The starting design is a nanobody that sits against a Dabb family protein from Actinomycetota, with its CDR3 loop lying across a helical surface and a neighboring strand.

Target sequence: MLNHVVLLSFKESTTEEVIADITTSLTALAPKIPTVRNFSVNADLGLAEGNSQMIIMAEFDDLAGYELYRDHPAHQLVIKEKIMAELSHRAAVQYSS

Starting design: QVQLQESGGGLVQAGGSLRLSCTTSGFTSSIKAVSWFRQAPGEEREFVGAIDLSSGTTDYADSVKGRFTISRDNAKNTFYLQMNSLKTEDTAVYYCAASSENWGFLPEVNDYWGQGTQVTVSS

Binder residues W103, F105 and L106 cover a largely hydrophobic patch around target I79, M84 and L87. Nearby, binder N102 and E108 make hydrogen bonds, framework residue F47 rests on target M84, and D59 in CDR2 forms a salt bridge with target K80. All structures and binding effects here are computed, so experiments could tell a different story.

Each trial edits the reference, the best design so far, and its edits carry forward only if it ranks better.

## Trial 1: N102A and F105L

Binder N102 hydrogen-bonds to the backbone of target R70, while F105 lies against target I79, M84 and L87. What happens when both shrink?

Prediction: The pair scores below the reference. The binder cannot be placed reliably, and this trial does not separate the two edits.

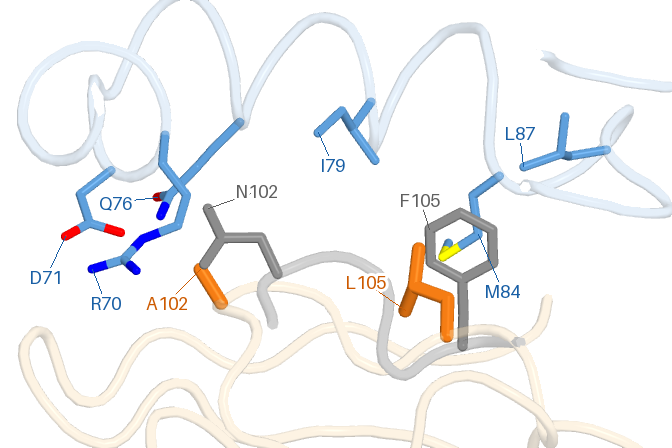
N102A and F105L, laid onto the earlier pose near target R70, I79, M84 and L87, with old side chains gray, new ones orange and target residues blue. Dashes in these pictures mark polar contacts in a single prediction; only those that persist from model to model count as bonds in the text.

## Trial 2: T58V

T58 in CDR2 only grazes target K80. Does trading its hydroxyl for a methyl matter?

Prediction: Predicted binding is essentially unchanged, so T58 stays. Valine makes no lasting target contact, suggesting that the hydroxyl contributes little.

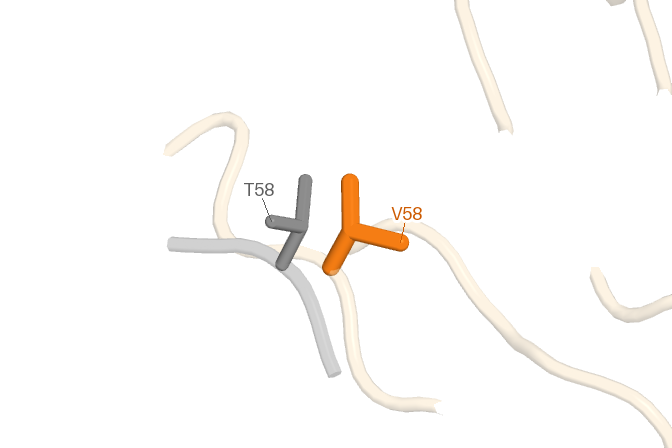
T58V, with no target residue close enough to draw.

## Trial 3: N102I

Can a branched hydrocarbon replace binder N102 and its hydrogen bond to target R70?

Prediction: N102I ranks worse, and its pose is uncertain. Isoleucine's side chain cannot form hydrogen bonds, which may be a handicap at this polar edge of the site.

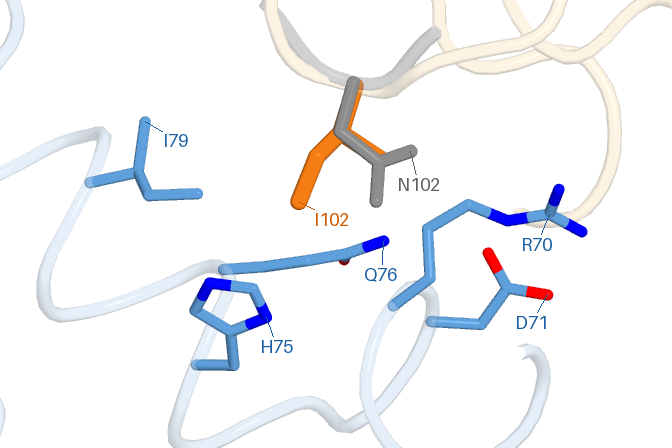
N102I beside target R70, D71, H75, Q76 and I79.

## Trial 4: N102Y

How does an aromatic ring fare in place of the same asparagine, bonded to the target's R70 backbone?

Prediction: N102Y comes out ahead and becomes the reference. Tyrosine lies against target R70, D71 and Q76, where a broad ring with a polar tip plausibly suits the charged and polar surface.

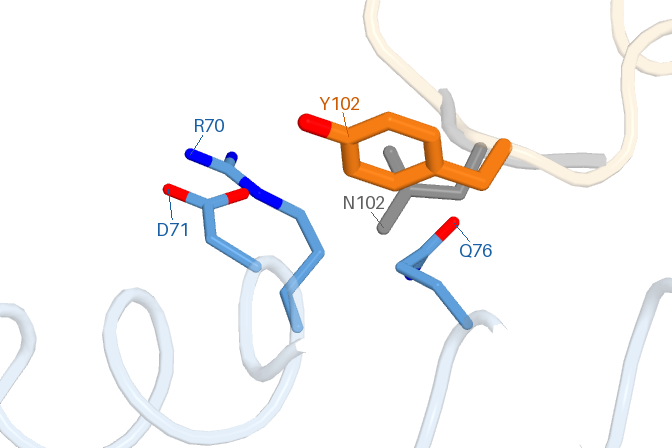
N102Y beside target R70, D71 and Q76.

## Trial 5: F105W

Binder F105 rests on target I79, M84 and L87. What does a larger ring system do here?

Prediction: Predicted binding is sharply reduced. No dependable pose emerges, perhaps because tryptophan is too bulky to sit as phenylalanine does.

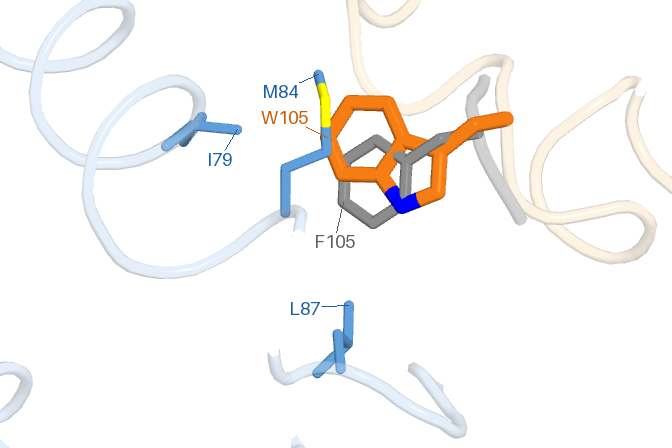
F105W near target I79, M84 and L87.

## Trial 6: F105L

What if the smaller leucine replaces binder F105 against those same three hydrophobic target residues?

Prediction: This variant scores far below the reference, with its placement unresolved. Hydrophobicity alone seems insufficient, and the patch may need phenylalanine's size and flat shape.

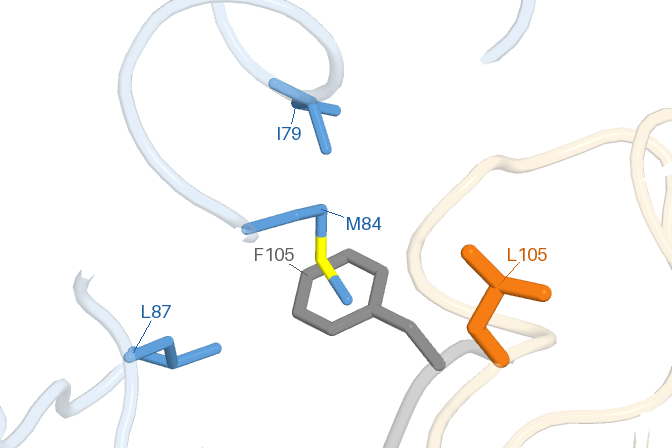
F105L near target I79, M84 and L87.

## Trial 7: S55T

S55 in CDR2 has no consistent contact with the target. What does an extra methyl change?

Prediction: The two designs rank about level, and S55 remains. Threonine also stays free of the target, which probably explains the tie.

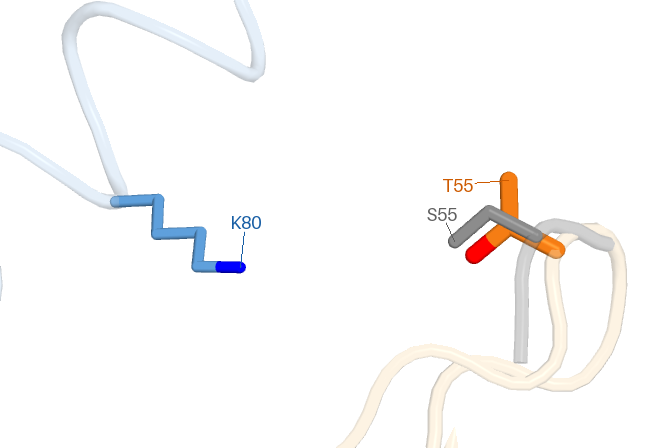
S55T with target K80.

## Trial 8: D59W and E108Y

In the current reference, binder D59 touches target M84, and binder E108 hydrogen-bonds to target H89. What follows when both acids become aromatic?

Prediction: The pair scores about the same as the reference and is not kept. W59 meets target K80 and M84, while Y108 leans on target H89 and hydrogen-bonds to the R90 backbone. Binder L106 loses contact with H89, so gains and losses may cancel.

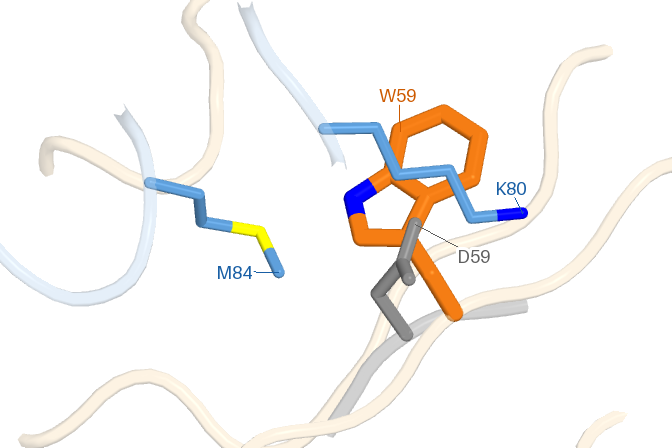
D59W beside target K80 and M84.

## Trial 9: E101D and W103Y

Binder E101 only brushes target Y66, R70 and R90, whereas W103 presses on target L8, I79, I83, L87 and R90. How do a shorter acid and a smaller aromatic compare?

Prediction: Together they are computed to be favorable, and both enter the reference. D101 forms a salt bridge with target R90, and Y103 retains the contacts with I79, L87 and R90. The charge pair may outweigh the lost packing, but neither edit can be credited alone.

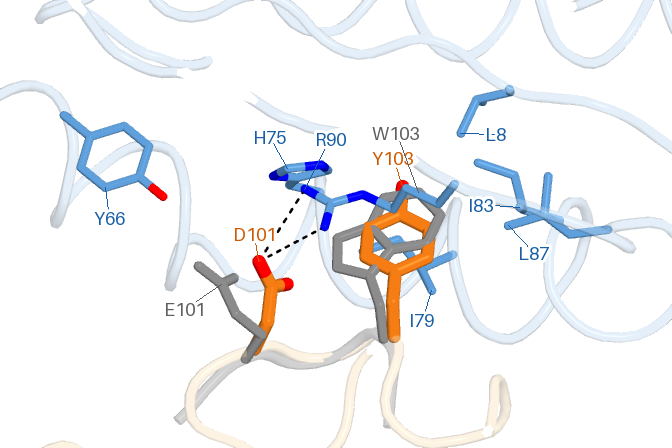
E101D and W103Y among target residues including Y66, I79, L87 and R90.

## Trial 10: G104Y

G104, between two aromatic residues in CDR3, makes no stable target contact. What happens when it gains a ring of its own?

Prediction: G104Y ranks better and is carried forward. The tyrosine only skims target K80. Elsewhere, binder E108 gains a hydrogen bond to the target's R90 backbone, and binder Y102 loses one to target D71. The benefit may be indirect, since replacing glycine tends to restrain a loop.

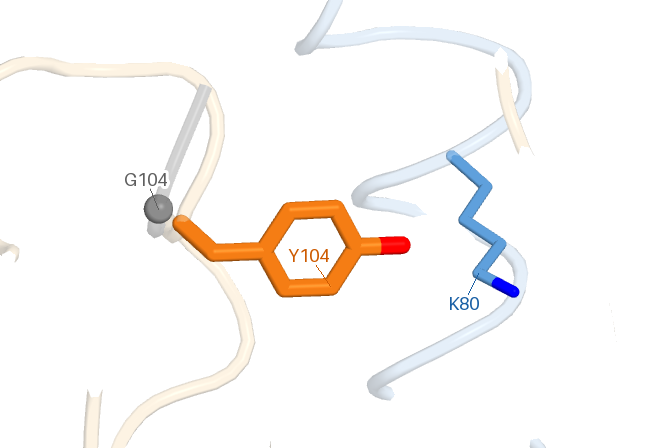
G104Y near target K80.

## Trial 11: Y102N

Binder Y102 covers target R70, D71 and Q76. Now that its neighbors have changed, how does a return to asparagine fare?

Prediction: The reversion comes out behind. N102 hydrogen-bonds to target Q76 and the R70 backbone and touches Q76 and I79. However, binder L106 and E108 stop packing against target H89, and E108 loses its bond to R90. Tyrosine may therefore help seat the rest of the loop.

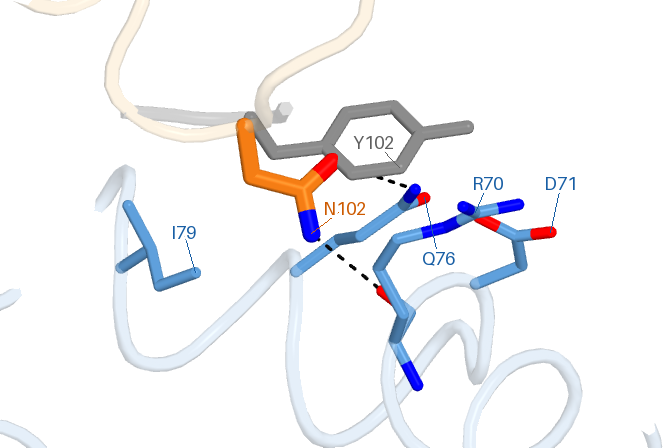
Y102N beside target R70, D71, Q76 and I79.

## Trial 12: K32W

K32 in CDR1 sits near the like charge of target R70 and forms a salt bridge with target D71. What does an uncharged aromatic do here?

Prediction: The edit is computed to be strongly unfavorable. W32 rests on D71 without a charge pair, and binder E108 no longer packs against target H89. The salt bridge probably matters more than any repulsion from R70, though added bulk could also contribute.

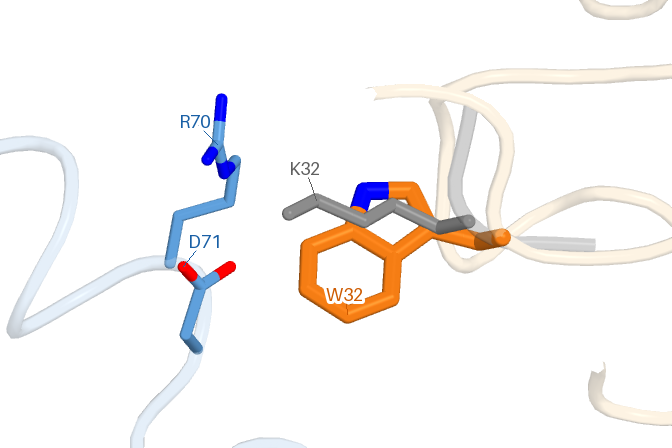
K32W beside target R70 and D71.

## Trial 13: D111E

D111, near the end of CDR3, has no persistent target contact. Does lengthening it by one carbon matter?

Prediction: D111E scores below the reference. Glutamate does not engage the target either, so the contacts leave this result unexplained.

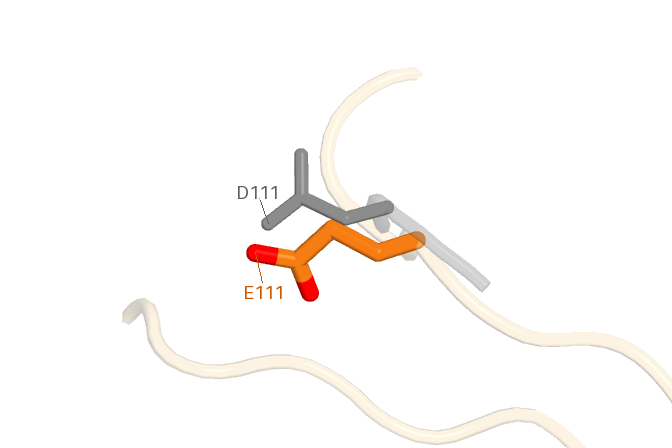
D111E, with no target residue near enough to show.

## Trial 14: Y102L

Can leucine stand in for binder Y102 against target R70, D71 and Q76?

Prediction: It ranks far worse. L102 touches target R70, Q76 and I79, but binder K32 loses its salt bridge to D71, and binder L106 parts from target H89 and R90. As with isoleucine, a purely aliphatic side chain seems ill suited to this polar edge.

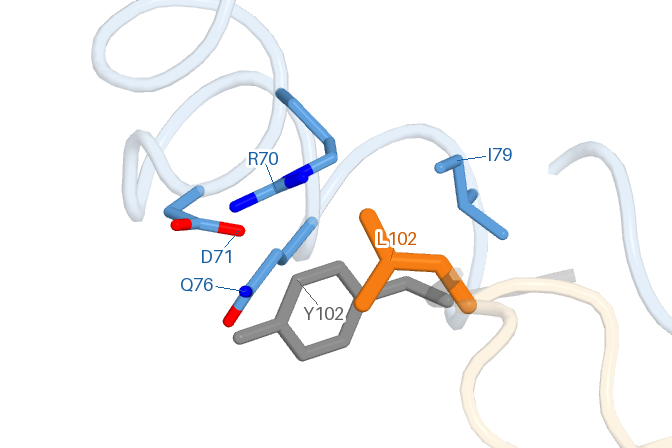
Y102L beside target R70, D71, Q76 and I79.

## Trial 15: Y103D

Binder Y103 lies on target I79, L87 and R90. How does an acid fare in this mix of hydrophobic surface and positive charge?

Prediction: Y103D falls far behind in the prediction, and the binder has no reliable placement. Losing the ring and putting a charge beside I79 and L87 probably costs more than R90 could repay.

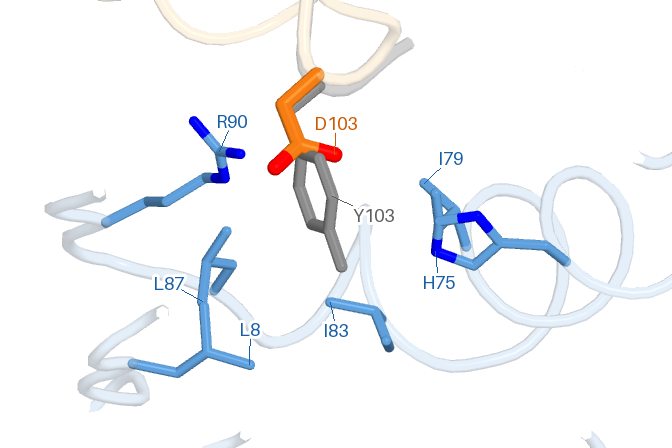
Y103D among target L8, H75, I79, I83, L87 and R90.

## Trial 16: F105W

Binder F105 still contacts target I79, M84 and L87. What does tryptophan do now that the loop carries D101, Y103 and Y104?

Prediction: Predicted binding is reduced. This time W105 keeps all three contacts, and binder Y104 gains a hydrogen bond to target K80. Yet binder K32 loses its salt bridge to target D71, and binder L106 leaves target H89, suggesting that the larger ring fits at a cost elsewhere.

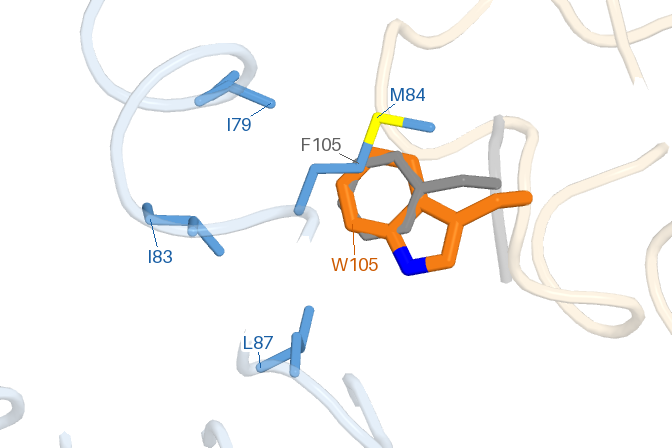
F105W beside target I79, I83, M84 and L87.

## Trial 17: F105G and N110Q

One edit removes the binder's ring from target I79, M84 and L87, and the other lengthens binder N110, which has no regular target contact. What is their joint effect?

Prediction: The variant scores far below the reference and lacks a trustworthy pose. Earlier edits at 105 make the missing ring the likelier cause, although N110Q is not tested alone.

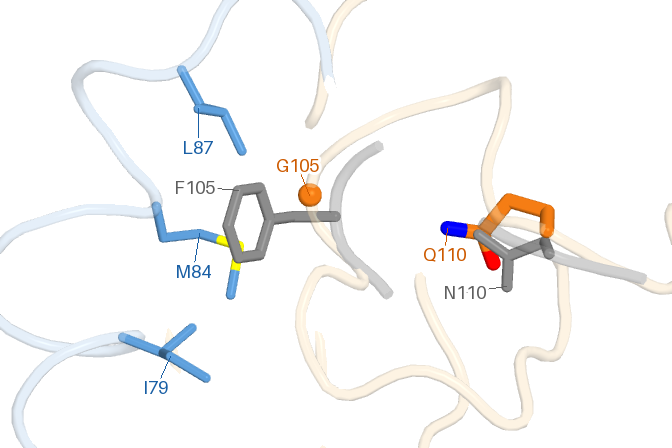
F105G and N110Q with target I79, M84 and L87.

## Trial 18: D52V

D52 in CDR2 makes only glancing contact with target Q76. What happens when it becomes small and hydrophobic?

Prediction: Predicted binding is improved, and D52V joins the reference. Valine also just grazes Q76, so the contacts do not explain the gain. One possibility is that removing a charge lowers the cost of shedding water at the rim.

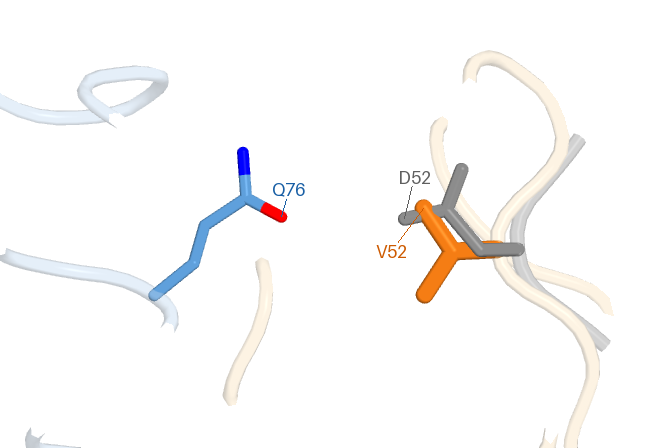
D52V near target Q76.

## What the predictions favor

The best design in the series combines D52V, E101D, N102Y, W103Y and G104Y. It ranks far better than the start, and its interface is predicted with confidence.

Final design: QVQLQESGGGLVQAGGSLRLSCTTSGFTSSIKAVSWFRQAPGEEREFVGAIVLSSGTTDYADSVKGRFTISRDNAKNTFYLQMNSLKTEDTAVYYCAASSDYYYFLPEVNDYWGQGTQVTVSS

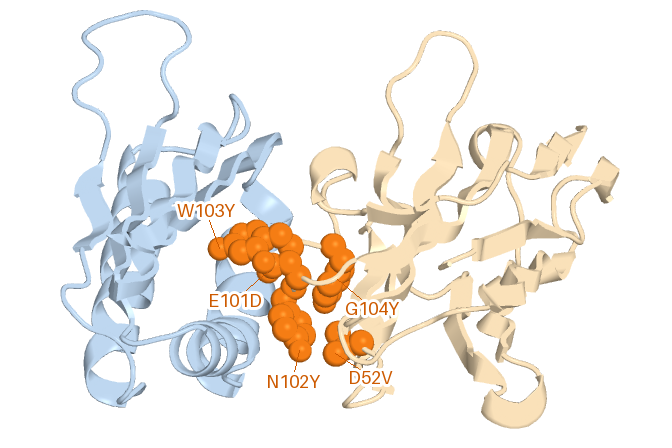
The final complex, with the target pale blue, the binder pale orange and side chains that differ from the start as orange spheres.

CDR3 carries most of the modelled interface. Over the target's hydrophobic patch of I79, I83, M84 and L87, the predictions favor an aromatic residue at binder position 103 and phenylalanine at 105. Between them, tyrosine is preferred to glycine at 104, and it rests on target M84 in the final complex. At the polar edge formed by target R70, D71 and Q76, tyrosine is the best residue tried at 102.

Around this core, the favored design pairs binder K32, D59 and D101 with target D71, K80 and R90, respectively, while binder L106 and E108 hold the target strand around H89. Valine is preferred to aspartate at 52, and the conservative edits at 55 and 58 make little difference.

The predictions argue against aliphatic residues at 102, aspartate at 103, a larger or smaller side chain at 105, tryptophan in place of K32, and glutamate in place of D111.